Interface substitutions in a minibinder against a peptidase M15A domain

The surface that the binder covers on its target, a peptidase M15A C-terminal domain-containing protein, is made mostly of loops, with aromatic side chains lying among charged and polar ones. The 63-residue minibinder lays two helices across it. All structures and outcomes here are a model's predictions, not laboratory measurements.

Target sequence: MYKCKHFKIQELVTPQMHAAWGERCWSLFDDRLLRTLDALRERFGPCTINDWSWGGSFKYSGFRDENFYGSTQKYLDSRSQHKYGRAADCKFRNHTADQVRKYILENPEEFPYVKFIECSPLANGTSMSWVHIDVRNSEDVQCWSPKEGFIDADEVIRRKL

Starting binder sequence: VDDRFEDALNEARQEVEDFKKYKLSEDQKKEVLKELTDYENYLGNSEYRKEVVELKKELEKEL

Backbone model:
């Protein structure tokens, strides 16, 4: 069972899940996500996913349990990769989100498991200030914007999305 | 498609629930409002934006 070198489990799960399962929560995740998070941390330095364990407000930037969805039916219907332990939303202290997305797309050998990246523009045309990545079961990397839908990786790089 | 927008709304709801549940500092409160603005921008003209705008206004009264 892979455990991150650079993250404590509290950073990846909810307070409720941590209280119930402790270190067993590592088993909720695809190991490809966990290896990717360590690689991102090594490349880009300090990275915030959840911060509830030191007084912050983020608790659903990693794993999302049924409580996130508010009903069993919404939980069952969701295809969010956060639900399957395959996604994380990251904020980097020393780099902008577009810098991180560009580097990931330019360096697939360093980040071989990233298969989906959300990118700018947001639906109102502004920039996405966080990095969403996931390791979904896809052969090719997909980039998706709330405003434009799927965008070729070349365009994401060129436009700094 | 609607899954990602619904997730943004759910995250916004959870941010507001946390705001009410924990005694946040003024800097933490401003961070939460910034996150809600990000979700509002994410959702644009979608049907989900209205609720995020209302949640954001509710929290702005606390500042």
């Amino acid at each position: 069972m892979y455990k991150c070198k650079h993250f404590k489990i509290q950073e990846l799960v909810t307070p409720q899940m941590h209280a119930a399962w402790g270190e067993r929560c590592w088993s909720l995740f695809d190991d490809r996500l966990l290896r990717t998070l360590d690689a991102l941390r090594e490349r880009f330095g300090p990275c915030t996913i959840n911060d509830w364990s030191w007084g912050g407000s983020f608790k659903y930037s990693g794993f999302r349990d049924e409580n996130f969805y508010g009903s069993t039916q919404k939980y069952l219907d969701s295809r969010s990769q956060h639900k399957y332990g395959r996604a994380a939303d990251c904020k980097f202290r020393n780099h902008t989100a577009d810098q991180v997305r560009k580097y990931i797309l330019e360096n697939p050998e360093e980040f071989p498991y990233v298969k989906f990246i959300e990118c700018s523009p947001l639906a109102n045309g502004t920039s996405m200030s966080w990095v969403h990545i996931d390791v979904r079961n896809s052969e090719d990397v997909q980039c998706w914007s709330p405003k434009e839908g799927f965008i070729d990786a070349d365009e994401v790089i060129r436009r700094k999305l | 498609v609607d899954d990602r927008f619904e997730d943004a709304l759910n995250e916004a709801r959870q941010e507001v629930e946390d705001f009410k549940k924990y005694k946040l500092s003024e800097d933490q409160k401003k961070e939460v409002l910034k996150e809600l603005t990000d979700y509002e921008n994410y959702l644009g003209n979608s049907e989900y934006r209205k609720e995020v705008v209302e949640l954001k206004k509710e929290l702005e009264k606390e500042l």

Each mutant is made from, and compared with, the reference, meaning the best design so far. Substitutions are always in the binder.

With methionine in place of Glu11, the mutant is predicted to bind more avidly than the starting design. Glu11, in helix 1, forms a salt bridge with target Arg64 and touches target Phe68, but sits near the like charge of target Asp89. Methionine gives up the bridge and lies against both Tyr60 and Phe68 of the target. A flexible nonpolar chain plausibly suits these rings while removing the repulsion. Met11 is carried forward.

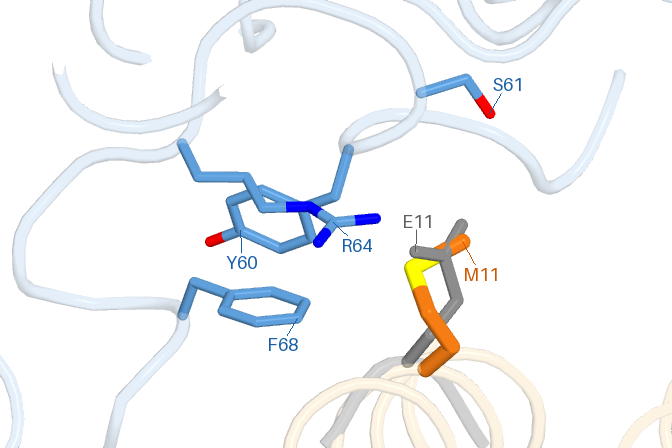
Methionine (orange) in place of Glu11 (gray), with target Tyr60, Ser61, Arg64 and Phe68 (blue). Dashes in these pictures mark polar contacts in a single prediction; the text follows the consensus of the predictions, so the two can differ.

From what the model says, aspartate in place of Arg4, alanine in place of Glu35, aspartate in place of Asn41 and phenylalanine in place of Tyr42 together likely diminish binding. The mutant cannot be placed reliably, so only the old contacts offer clues. Arg4 rests on target Phe116 and Trp144, while in helix 2 Glu35 pairs with target Lys91, Asn41 hydrogen-bonds to target Asn124, and Tyr42 to target Glu118. Disturbing any of these could contribute.

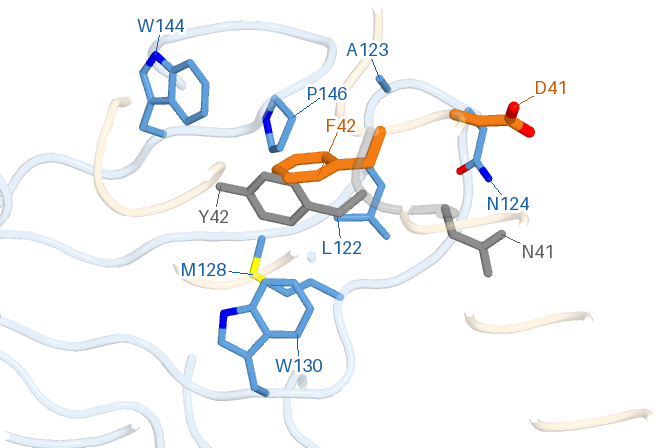
Phenylalanine in place of Tyr42 and aspartate in place of Asn41, near target Leu122, Asn124 and Trp130.

For glutamate in place of Gln14 and arginine in place of Gln28, the predicted call is no real difference. Glu14 stays against target Tyr60 and adds a salt bridge to target Lys59, while Arg28 preserves the hydrogen bond to the backbone of target Gly55. The new charge pair may barely repay the cost of shedding water. The reference stands.

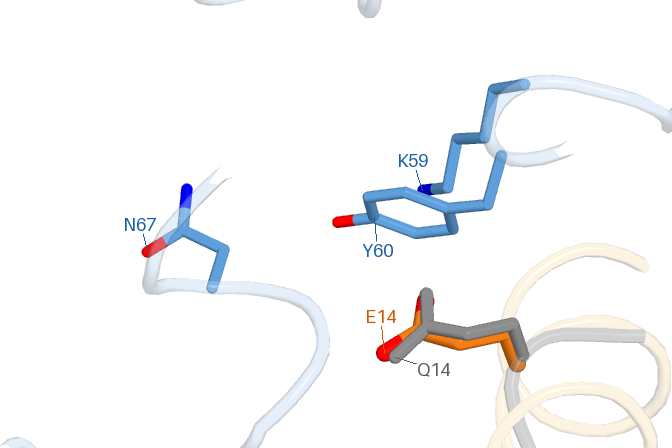
Glutamate in place of Gln14, with target Lys59, Tyr60 and Asn67.

Methionine in place of Gln14 with asparagine in place of Tyr42 means a predicted loss for complex formation. The binder sits differently, with position 14 moving from target Tyr60 to target Ser57 and Phe58. Asn42 still touches target Leu122 and Pro146, but lacks the tyrosine's packing against target Met128 and Trp130 and its hydrogen bonds to target Glu118 and Ala123. Losing the ring may unseat helix 2, though neither substitution is tested alone.

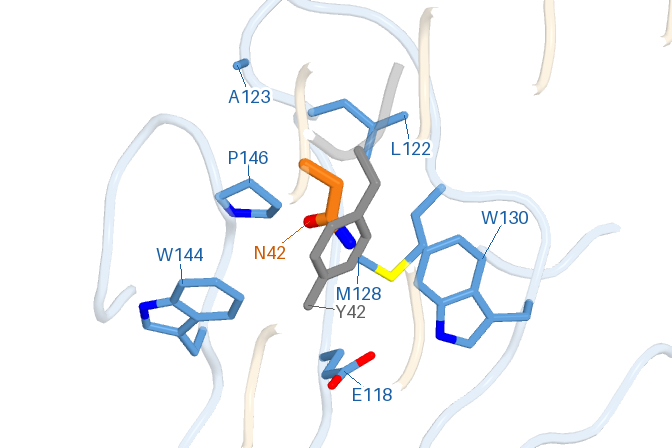
Asparagine in place of Tyr42, among target Glu118, Leu122, Met128, Trp130 and Pro146.

Serine in place of Asp3, leucine in place of Tyr22, arginine in place of Lys34 and asparagine in place of Leu43, set against the reference, leave a large predicted advantage with the reference. No dependable arrangement of the complex emerges. In the reference, Asp3 hydrogen-bonds to the backbone of target Arg79, Lys34 and Leu43 only graze the target, and the loop residue Tyr22 has no lasting contact. Such sparse contacts hardly explain the drop, which might involve the binder's own fold.

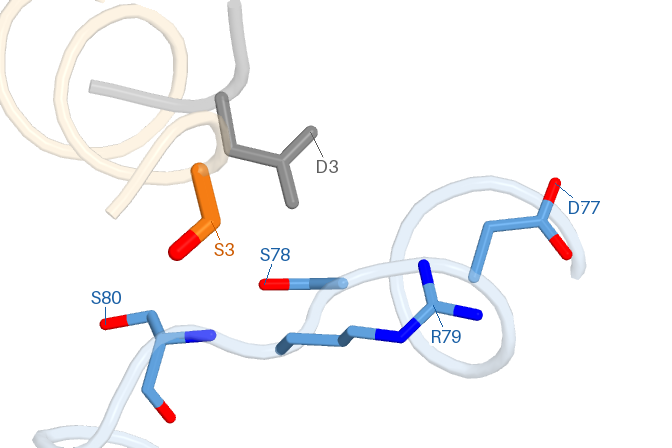
Serine in place of Asp3, overlaid on the reference pose beside target Ser78, Arg79 and Ser80.

With histidine in place of Asp18, the binder is expected to outperform the reference. This helix 1 position trades a salt bridge with target Lys59 for packing against target Ser57, and Gln28 loses its hydrogen bond to target Gly55. A largely neutral ring may fit this glycine-rich loop better than a carboxylate, although the contacts alone do not account for the gain. His18 is kept.

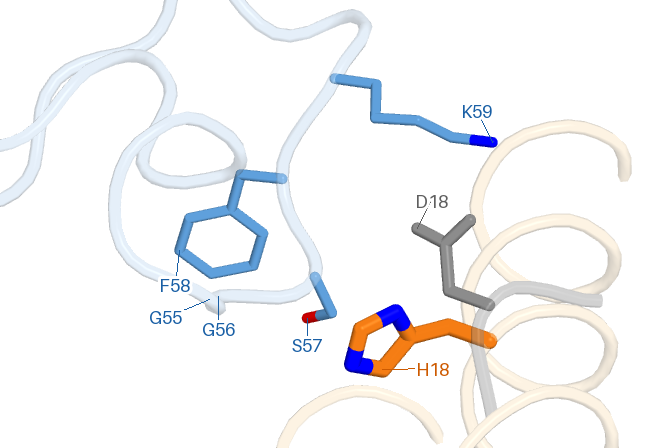
Histidine in place of Asp18, along the target loop from Gly55 to Lys59.

The mutant with tyrosine in place of Arg4, valine in place of Phe5, leucine in place of Asp7 and proline in place of Leu43 is predicted to bind far less avidly. Its position on the target is uncertain. The substitutions remove the charges that pair Arg4 with target Glu118 and Asp7 with target Arg64, along with the Phe5 ring that meets target Trp144 and Pro146. Proline may also distort helix 2, so no single cause can be assigned.

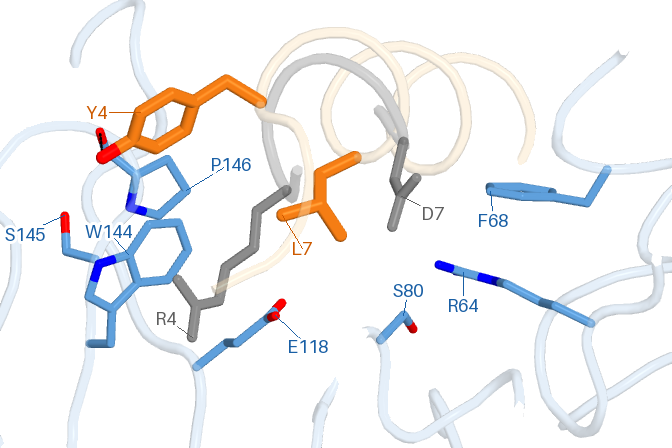
Tyrosine in place of Arg4 and leucine in place of Asp7, near target Arg64, Phe68, Glu118 and Trp144.

According to the model, glutamate in place of Met11 with tyrosine in place of His18 likely has little net effect on binding. Glu11 regains its bridge to target Arg64 and its unfavorable neighbor, target Asp89, and loses target Tyr60. Tyr18 keeps the contact with target Ser57, adds target Gly56 and hydrogen-bonds to the backbone of target Gly55. Since methionine alone is favored at position 11, tyrosine may be offsetting a loss. Neither substitution is kept.

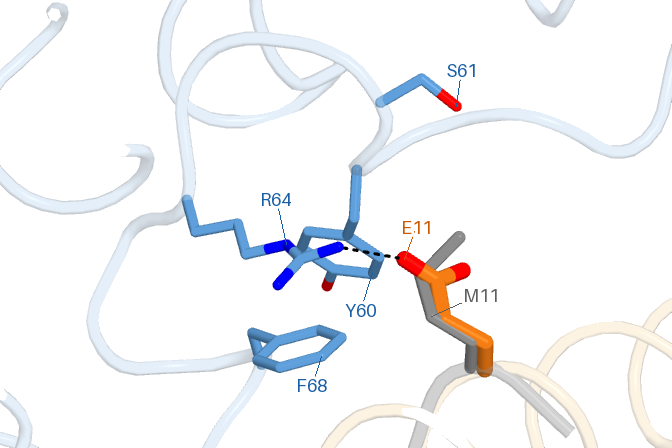
Glutamate in place of Met11, with target Tyr60, Arg64 and Phe68.

For leucine in place of Phe5 and phenylalanine in place of Tyr42, the model's call is worse. Leu5 does not hold the contacts that Phe5 makes with target Trp144 and Pro146. Phe42 remains well packed, but has no hydroxyl for target Glu118 and loses the backbone hydrogen bond to target Ala123. Elsewhere, Asp3 gains contacts while Glu6 parts from target Lys74. Either substitution could be responsible.

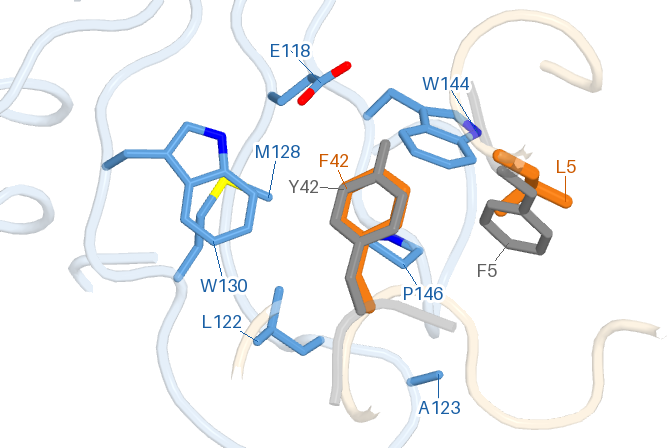
Phenylalanine in place of Tyr42 and leucine in place of Phe5, with target Glu118, Trp130, Trp144 and Pro146.

Aspartate in place of Asn41, compared with the reference, gives a tie in predicted binding. The two side chains are similar in shape, and both touch target Leu122 and hydrogen-bond to target Asn124. Backbone hydrogen bonds to target Ala123 and Asn124 also persist, which may explain why the added charge matters little. Asn41 stays in the reference.

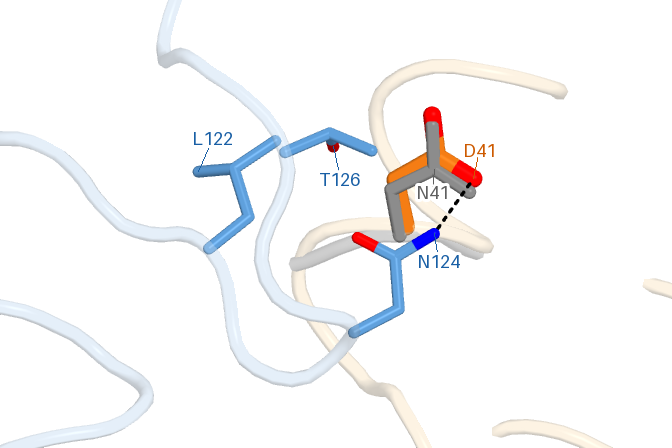
Aspartate in place of Asn41, beside target Leu122, Asn124 and Thr126.

Given histidine in place of Arg4 and serine in place of Gln14, the binder is computed to outperform the reference. His4 still lies against target Phe116 and Trp144, and replaces the salt bridge to target Glu118 with a hydrogen bond. It also avoids holding a full positive charge near target Arg136, a plausible benefit. Ser14 keeps target Tyr60 but drops a hydrogen bond to target Lys59. The credit cannot be divided, and both are carried forward.

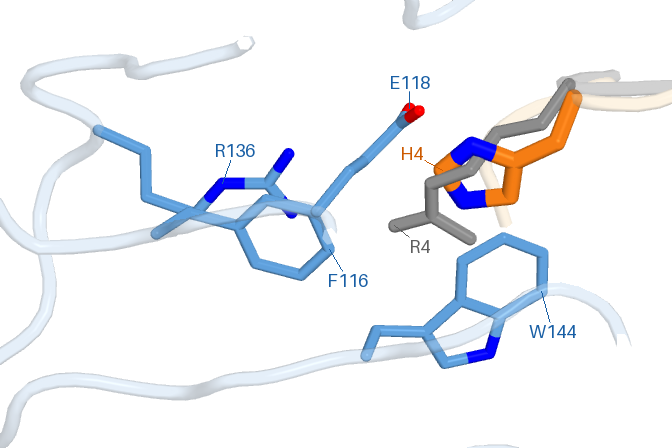
Histidine in place of Arg4, with target Phe116, Glu118, Arg136 and Trp144.

The mutant carrying histidine in place of Glu15, threonine in place of His18, phenylalanine in place of Tyr39 and tyrosine in place of Leu43 is expected to bind less avidly. Positions 15 and 18 keep their partners, Phe39 gains target Trp130, and Tyr43 only brushes target Ala123, as leucine does. The cost may be indirect: Phe5 leaves target Pro146, Glu17 loses its salt bridge to target Lys59, and Glu31 approaches the like charge of target Asp51.

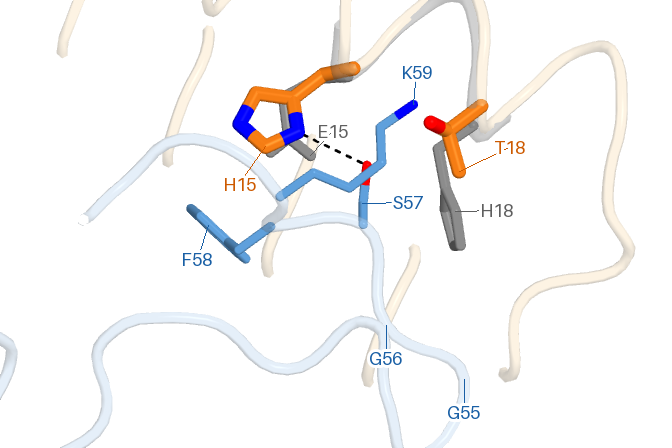
Histidine in place of Glu15 and threonine in place of His18, by target Ser57, Phe58 and Lys59.

The model suggests that glutamate in place of Asp38 likely leaves binding about the same. The longer side chain in helix 2 keeps the hydrogen bond to target Ser129 and forms a salt bridge with target Lys91, but no longer rests on target Trp130. These changes may cancel, and the reference is unchanged.

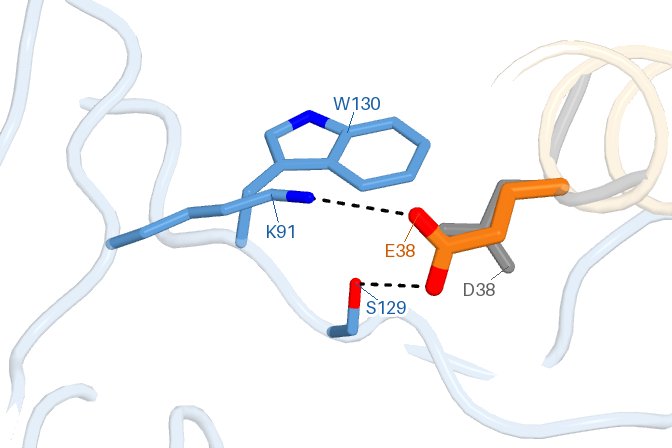
Glutamate in place of Asp38, with target Lys91, Ser129 and Trp130.

For glutamine in place of Val1, the computed verdict is no appreciable difference. Neither residue at the binder's amino terminus makes lasting contact with the target, so there is presumably little to gain or lose. Val1 stays.

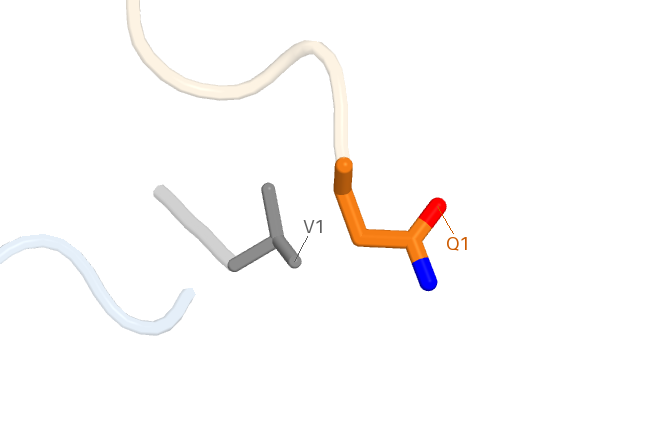
Glutamine in place of Val1, with the reference overlaid on the mutant's pose and no target residue near enough to draw.

Aspartate in place of Glu17 brings neither a clear gain nor a clear loss in predicted complex formation. The shorter acid no longer reaches target Lys59 from helix 1, which suggests that this salt bridge contributes little. Glu17 is retained.

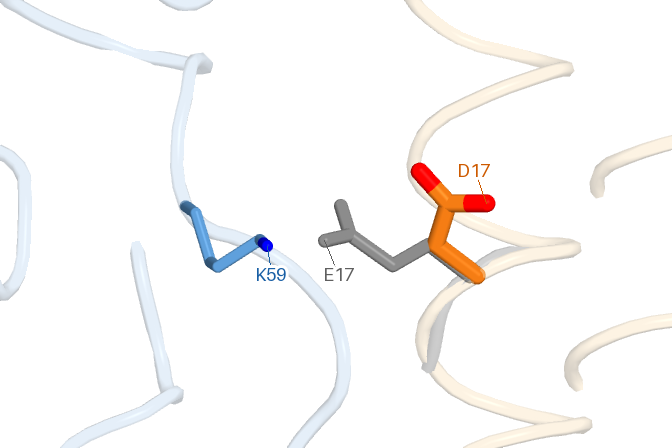
Aspartate in place of Glu17, with target Lys59.

Leucine in place of Glu15, asparagine in place of Glu35, glutamate in place of Asp38 and aspartate in place of Asn41, weighed against the reference, give the predicted advantage to the mutant. Leu15 gives up a hydrogen bond to target Ser57 and packs against that residue and target Phe58. Asn35 stays on the same ring without the bridge to target Lys91, and Met11 now reaches the ring too. Glu38 and Asp41 preserve their positions' hydrogen bonds. Each of those two ties when tried alone, so a less charged cover for target Phe58 is a plausible, though not isolated, cause. All four are kept.

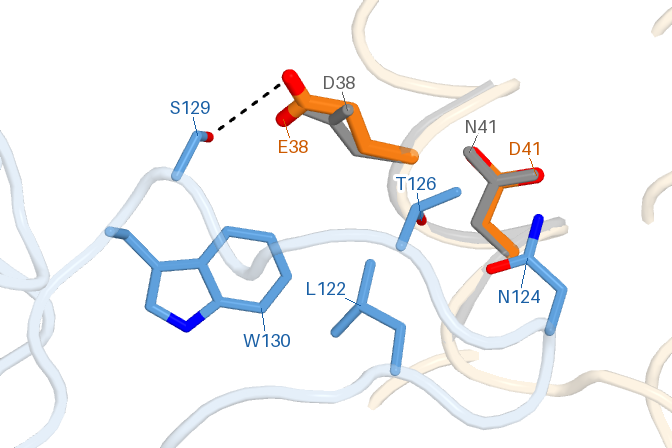
Aspartate in place of Asn41 and glutamate in place of Asp38, near target Leu122, Asn124, Ser129 and Trp130.

By the model's account, tryptophan in place of His4, isoleucine in place of Phe5, tyrosine in place of Asp7 and valine in place of Tyr39 likely diminish binding greatly. The model finds no convincing placement. Bulky rings at positions 4 and 7 may crowd the interface and forfeit the polar links to target Glu118 and Arg64. The smaller, branched residues at 5 and 39 are less suited to helices and may lose the packing against target Trp144 and Trp130. These possibilities cannot be separated.

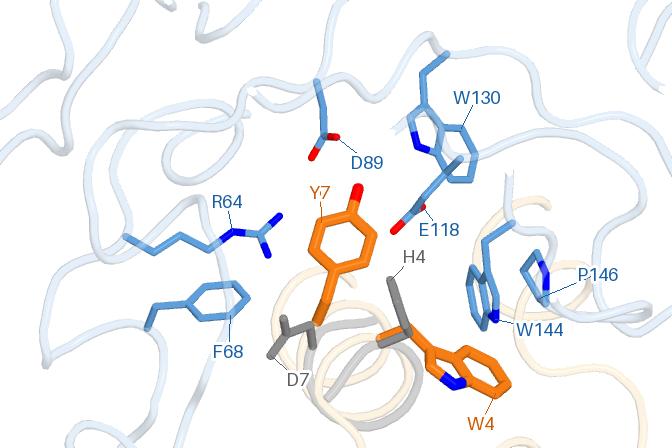
Tyrosine in place of Asp7 and tryptophan in place of His4, with target Arg64, Phe68, Glu118 and Trp144.

The best design overall differs from the start by His4, Met11, Ser14, Leu15, His18, Asn35, Glu38 and Asp41. It is predicted to bind far better than the starting design, and its interface is modelled with confidence.

Final binder sequence: VDDHFEDALNMARSLVEHFKKYKLSEDQKKEVLKNLTEYEDYLGNSEYRKEVVELKKELEKEL

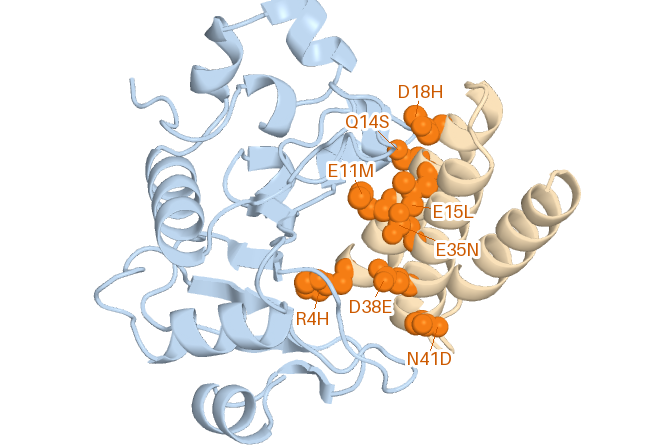
The final complex, with the target pale blue, the binder pale orange and side chains that differ from the start as orange spheres.

Along helix 1, the predictions favor nonpolar side chains against the target's aromatic residues: methionine at 11 for target Phe58, Tyr60 and Phe68 and, less certainly, leucine at 15. They prefer histidine to aspartate at 18, beside target Ser57. Only Met11 and His18 show gains as single substitutions. Near the amino terminus, the favored set is histidine at 4, packing on target Phe116 and Trp144 while hydrogen-bonding to target Glu118, phenylalanine at 5 for target Pro146, and aspartate at 7 for target Arg64.

On helix 2, they favor tyrosine at 42, with its ring among target Leu122, Met128, Trp130 and Pro146 and its hydroxyl toward target Glu118. Asparagine or aspartate serves at 41, where the backbone pairs with a target loop, and either acid serves at 38. Salt bridges to target Lys59 or Lys91 appear to offer little. The predictions argue against placing like charges near target Asp89 or Arg136, and against replacing the binder's Phe5, Asp7, Tyr39, Tyr42 or Leu43. Every mutant that alters one of these residues fares worse, though always alongside other substitutions.